Target, a heavy-metal-associated domain-containing protein from Georgenia: MTTTAATRSVFRAEGFSCPSCVAAIEKQVGRLPGVAGVSVKFASGRVEVDHLPDVVTTDEIVTAIGRAGYKAALSAF

Starting antibody Fv: VH: EVQLVESGGGLVQPGGSLRLSCAASGLTLSYDYMRWVRQAPGKGLEWVSLIRILGRTHYADSVKGRFIISRHNSKNILYLQMNSLRAEDTAVYFCARVQGLFDKEVWGQGTAVTVSA VL: DIQLTQSPSFLSASVGDRVTITCRASQGIGKFLAWYQQKPGRAPKLLIYAASNLESGVPSRFSGSGSGTVFTLTISSLQPEDFATYYCQQSYGKSGTFGQGTKLEIK

The site spans helical residues E26, K27, G30, R31, D59, E60, T63 and R67, strand residues A36 and G37, and loops at T3–A5, L32–V35, L52 and D54–T57. Antibody residues are marked heavy or light and numbered sequentially along each chain; unmarked residues are the target's. All structures and effects on binding here are computed, not measured. Each trial is compared with the parent sequence, the best design so far.

## Trial 1

Heavy R52S with heavy L54W is predicted to bind far worse. In the parent sequence, heavy R52 pairs with E60 and hydrogen-bonds to the V55 backbone, while heavy L54 rests against D59, E60 and T63. The variant cannot be placed reliably, so lost charge and added bulk both remain possible causes.

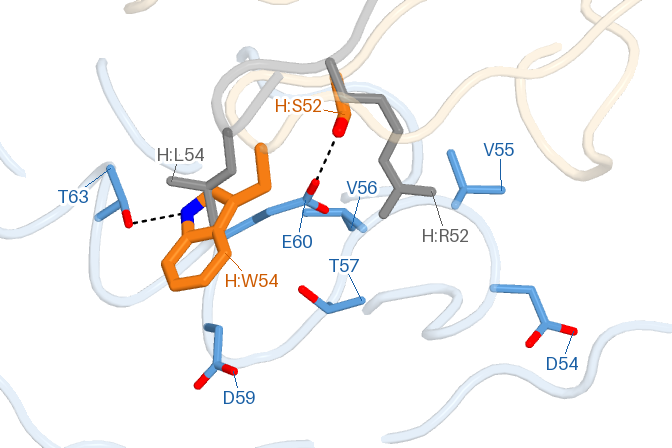
Heavy R52S and L54W near V55, D59, E60 and T63, with old side chains gray, new ones orange and target residues blue. Here and below, any dashes link polar atoms that lie close in one sampled model; the text goes by what most predictions agree on, which may be fewer bonds.

## Trial 2

Heavy R52S with heavy F102T outperforms in silico, and both edits are carried forward. The serine hydrogen-bonds to E60, and heavy R56 takes over the salt bridge. In CDR-H3, threonine gives up phenylalanine's contact with E26, keeps G30, and adds hydrogen bonds to the K27 and R31 backbone. A small hydroxyl side chain plausibly suits this helix end, though neither edit is tested alone.

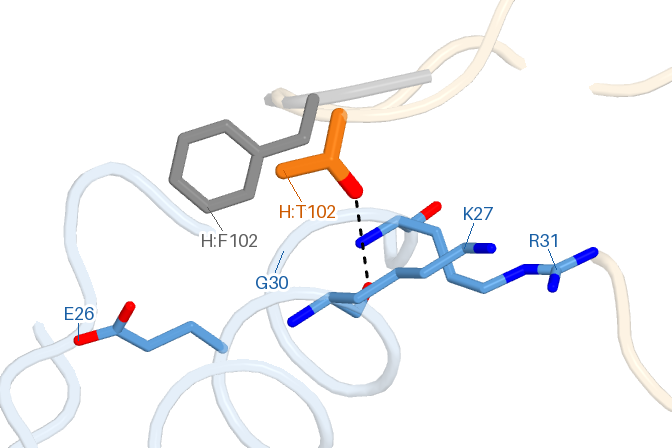
Heavy F102T beside E26, K27, G30 and R31.

## Trial 3

Heavy D32Q, L54K and T102S together are predicted to be strongly deleterious. They remove the charge that pairs with R31, a leucine lying against the D59–T63 helix, and threonine's methyl group near G30. With no dependable model of the complex, their effects cannot be separated.

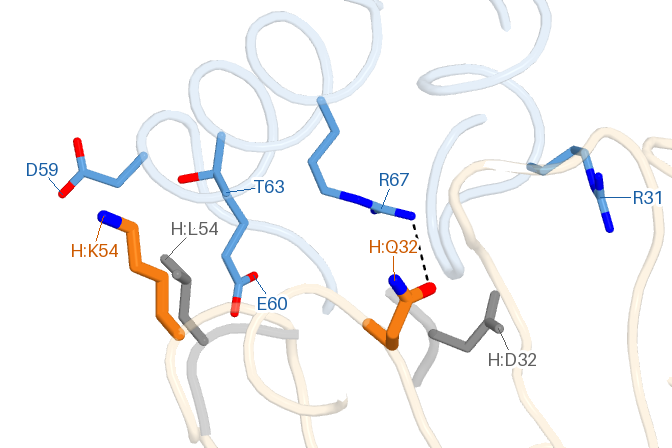
Heavy D32Q and L54K near R31, D59, E60 and T63.

## Trial 4

Heavy R56Y alone is expected to hurt badly. This CDR-H2 arginine bridges to E60, lies against T57 and hydrogen-bonds to the V55 backbone. The variant's placement is uncertain, but a neutral ring cannot form that salt bridge, which probably matters with heavy R52 already gone.

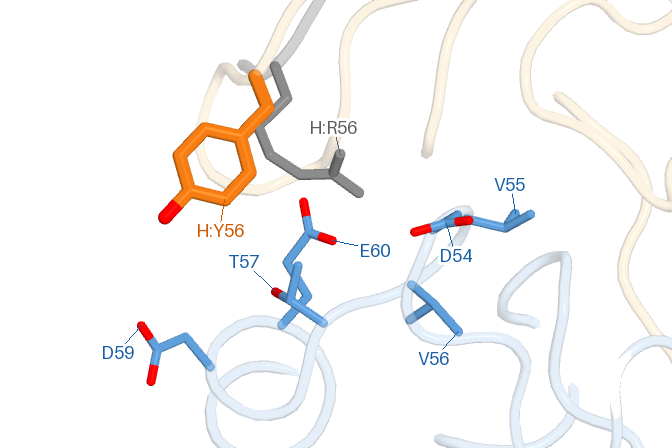
Heavy R56Y beside V55, T57 and E60.

## Trial 5

Heavy S52G, G100T and L101S underperform by a wide margin in silico. Heavy S52 loses the hydroxyl that binds E60, heavy G100 gains bulk where it skims G30–P33, and heavy L101 loses the side chain covering G30, V35 and A36. No credible complex emerges to show which matters.

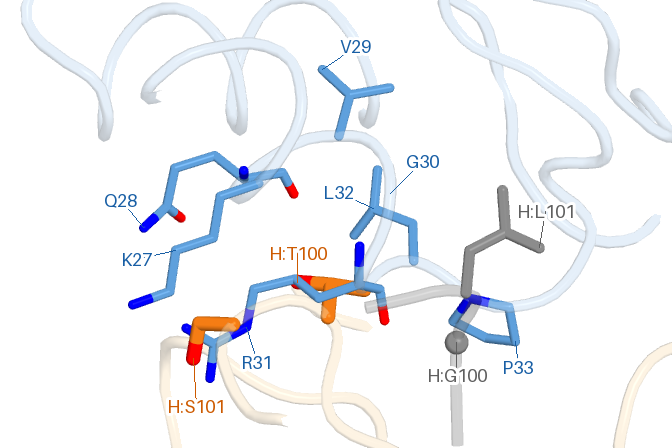
Heavy G100T and L101S near G30–P33, with the variant overlaid on the parent sequence's pose.

## Trial 6

Heavy I53K with heavy L54Y is predicted to bind much worse. The original aliphatic pair covers L32, D59, E60 and T63. Although the new arrangement is unresolved, the result suggests that this partly acidic surface favors compact nonpolar cover over added charge or bulk.

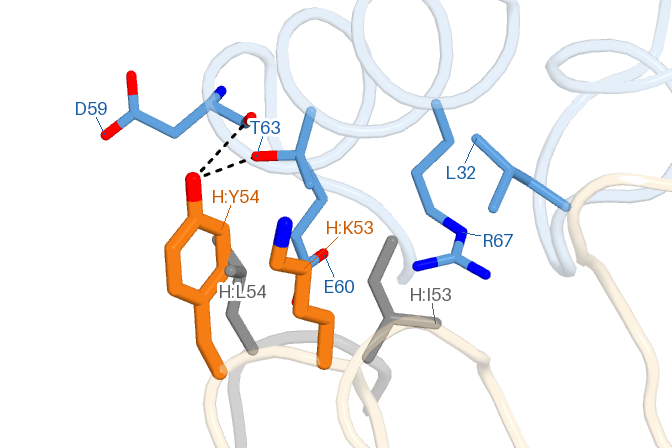
Heavy I53K and L54Y near L32, D59, E60 and T63.

## Trial 7

Heavy G100S with light F32L is expected to hurt substantially. Heavy position 100 goes from skimming G30–P33 to a backbone hydrogen bond with Q28. The leucine in CDR-L1 touches G34 and V35 but loses the ring's contacts with A36 and L52. New bonds elsewhere, including a salt bridge from heavy D103 to K27, apparently do not compensate.

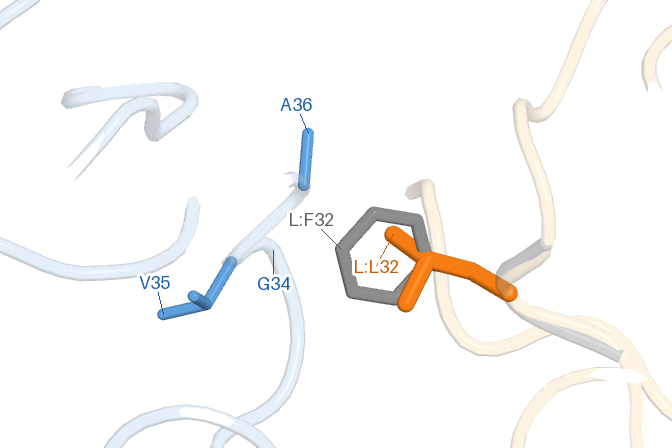
Light F32L beside G34, V35 and A36, with the old binder overlaid on the new pose.

## Trial 8

For heavy Y31Q, heavy D32A and light F32L, the prediction is again strongly deleterious. The edits take away a ring against R67, the aspartate paired with R31, and a ring over G34, A36 and L52. The resulting structure is too uncertain to single out a cause.

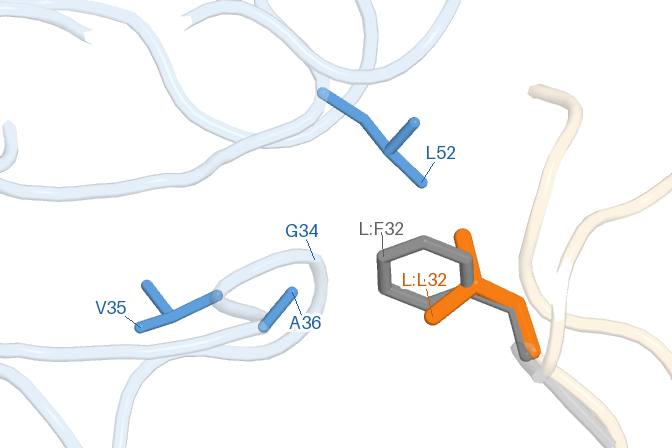
Light F32L near G34, A36 and L52, with the variant overlaid on the parent sequence's pose.

## Trial 9

Heavy Y31E, S52T and G100R are predicted to bind far worse as a set. Glutamate replaces the ring against R67, threonine adds a branch beside E60, and arginine replaces the glycine close to R31. Crowding or charge repulsion is plausible, but there is no trustworthy geometry to confirm either.

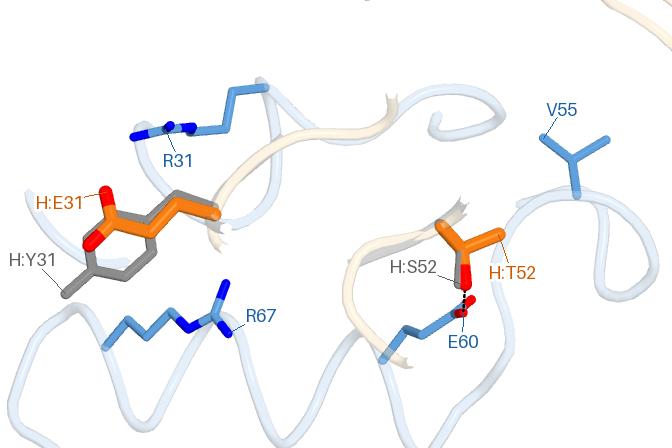
Heavy Y31E and S52T near R31, V55, E60 and R67.

## Trial 10

Light F32W is predicted to be beneficial and joins the parent sequence. Tryptophan meets the same G34, A36 and L52 as phenylalanine, and heavy D103 gains a salt bridge to K27. Glycine and alanine leave a flat, open surface, which the broader ring probably covers more fully.

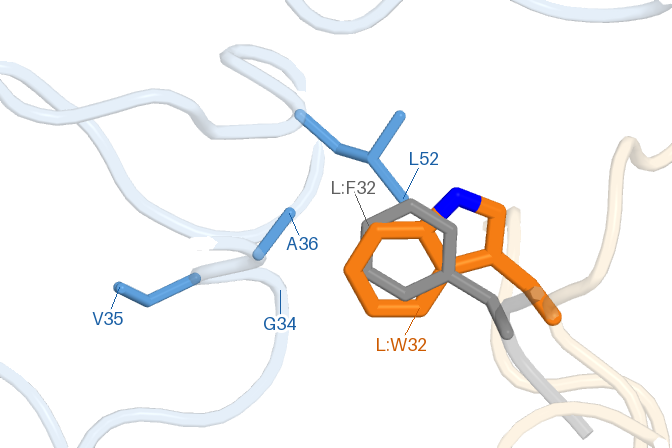
Light F32W against G34, V35, A36 and L52.

## Trial 11

Light W32I with light K94N underperforms heavily in silico. Isoleucine touches G34–A36 but misses L52, while asparagine, like lysine, only grazes D54 and V55. The antibody shifts, and heavy D32 swaps R31 for R67. Losing the ring may loosen an anchor, though the second edit could contribute.

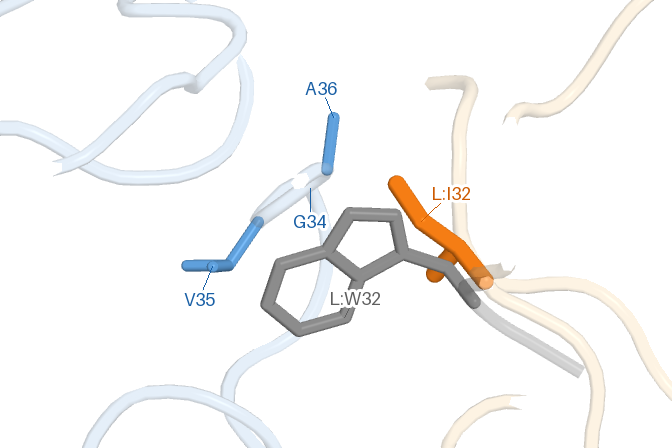
Light W32I beside G34, V35 and A36, with the old binder overlaid on the new pose.

## Trial 12

Heavy L101N, heavy D103S and light W32F are predicted to be about neutral, and the parent sequence stays. Asparagine keeps the backbone bond to G30 and trades nonpolar contacts for a hydrogen bond to the V35 backbone. Serine replaces salt bridges to K27 and R31 with a bond to the R31 backbone. Phenylalanine holds G34 and L52 but loses A36. The new hydrogen bonds may offset the losses.

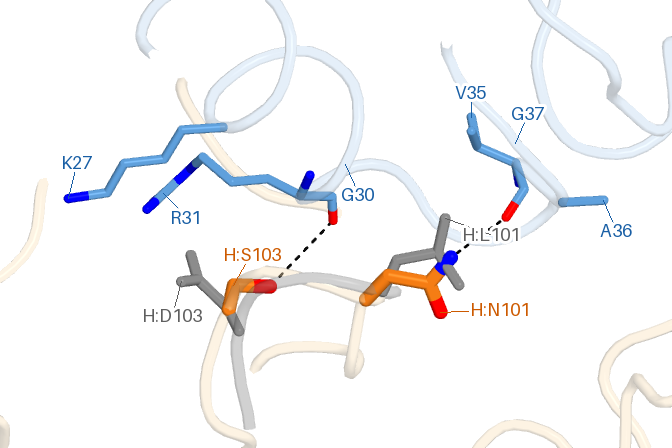
Heavy L101N and D103S near K27, G30, R31 and V35.

## Trial 13

Heavy Y33L, heavy R97W and light I29Y are expected to hurt greatly. Leucine keeps P33 but loses L32 and tyrosine's hydrogen bonds to E60 and the V55 backbone. Tryptophan removes a positive charge near R31 without making a lasting contact, and the new light tyrosine just brushes A36. The binding mode shifts, perhaps because those hydrogen bonds help position it.

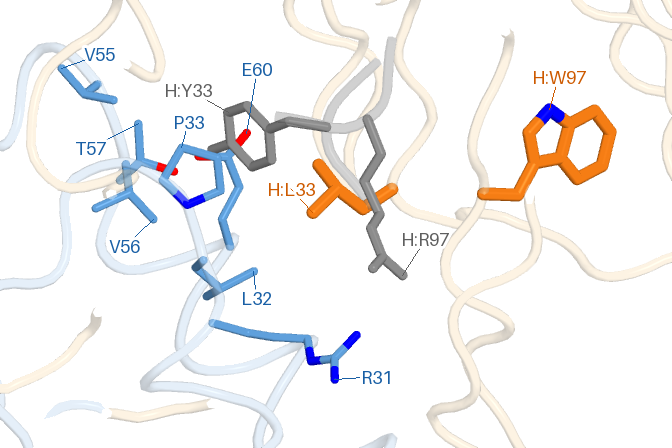
Heavy Y33L and R97W near R31, P33, V55 and E60.

## Trial 14

With heavy L54G, heavy T102F and light W32H, binding is predicted to be far worse. Glycine offers only a backbone bond to E60 in place of leucine's helix contacts. Phenylalanine loses threonine's hold on K27, G30 and R31, and histidine engages V35 instead of G34, A36 and L52. The antibody moves, and any of these losses could be responsible.

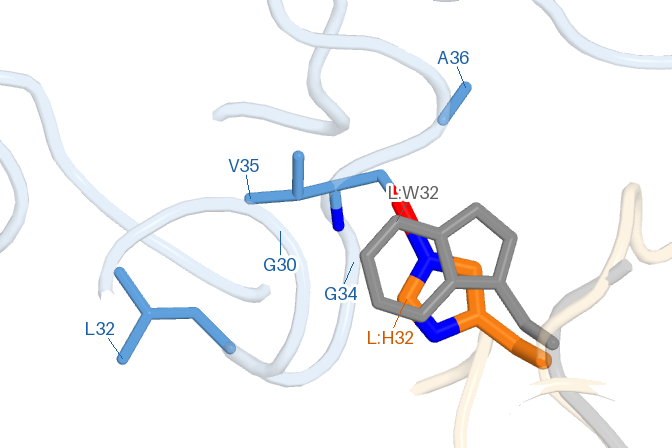
Light W32H beside G34, V35 and A36, with the old binder overlaid on the new pose.

## Trial 15

Heavy Q99G, light G93S and light K94R outperform the parent sequence in silico and are all kept. The first two positions remain at the fringe, near P33 and V55 respectively. In CDR-L3, where lysine only grazed D54, arginine forms a salt bridge and a hydrogen bond to its backbone, which heavy R56 now also reaches. This hold on D54 is the likeliest explanation, although no edit is isolated.

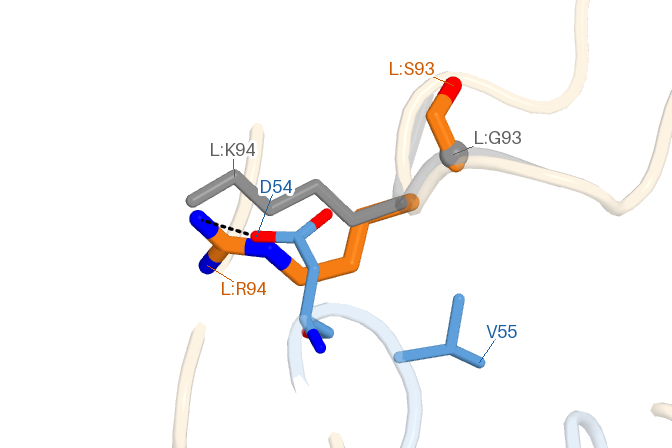
Light G93S and K94R beside D54 and V55.

## Trial 16

Light W32A is predicted to bind worse and is not kept. Tryptophan spans G34, V35, A36 and L52, whereas alanine scarcely reaches V35 and A36. The antibody shifts, heavy D32 again leaves R31 for R67, and heavy Y33 loses its bond to V55. This single edit supports the idea that the ring steadies the wider interface.

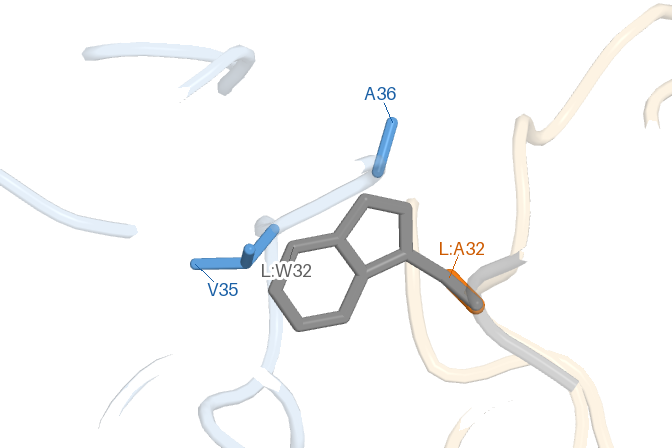
Light W32A beside V35 and A36, with the old binder overlaid on the new pose.

## What the predictions favor

The best design comes from trial 15 and carries heavy R52S, Q99G and F102T with light F32W, G93S and K94R. Its interface is modelled with confidence, and it is predicted to bind far better than the start.

Final design: VH: EVQLVESGGGLVQPGGSLRLSCAASGLTLSYDYMRWVRQAPGKGLEWVSLISILGRTHYADSVKGRFIISRHNSKNILYLQMNSLRAEDTAVYFCARVGGLTDKEVWGQGTAVTVSA VL: DIQLTQSPSFLSASVGDRVTITCRASQGIGKWLAWYQQKPGRAPKLLIYAASNLESGVPSRFSGSGSGTVFTLTISSLQPEDFATYYCQQSYSRSGTFGQGTKLEIK

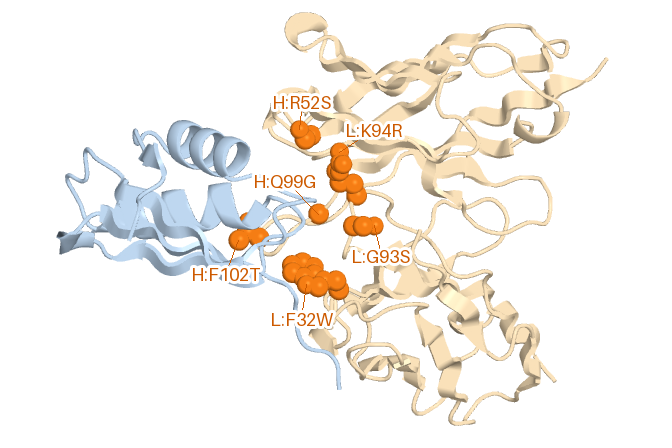
The final complex, with the target pale blue, the binder pale orange and side chains that differ from the start as orange spheres.

The predictions favor a broad aromatic ring at light 32, ideally tryptophan, over G34–A36 and L52, and arginine at heavy 56 facing E60. Single edits support both choices.

The remaining preferences are inferred from combined edits. They point to arginine at light 94 for D54, tyrosine at heavy 33 and serine at heavy 52 for E60, and aliphatic residues at heavy 53 and 54 against the D59–T63 helix. Tyrosine at heavy 31 and aspartate at heavy 32 suit R67 and R31. Around G30, the models favor glycine at heavy 100 and threonine at heavy 102, while heavy 101 and 103 appear to tolerate polar substitutes that bond to the target's backbone.

The changes to avoid are removing the ring at light 32, the charge at heavy 56 or the aspartate at heavy 32, enlarging heavy 100, and placing aromatic, charged or glycine residues at heavy 54. New contacts alone are a poor guide, since several variants gain them as the antibody shifts and are still predicted to bind worse.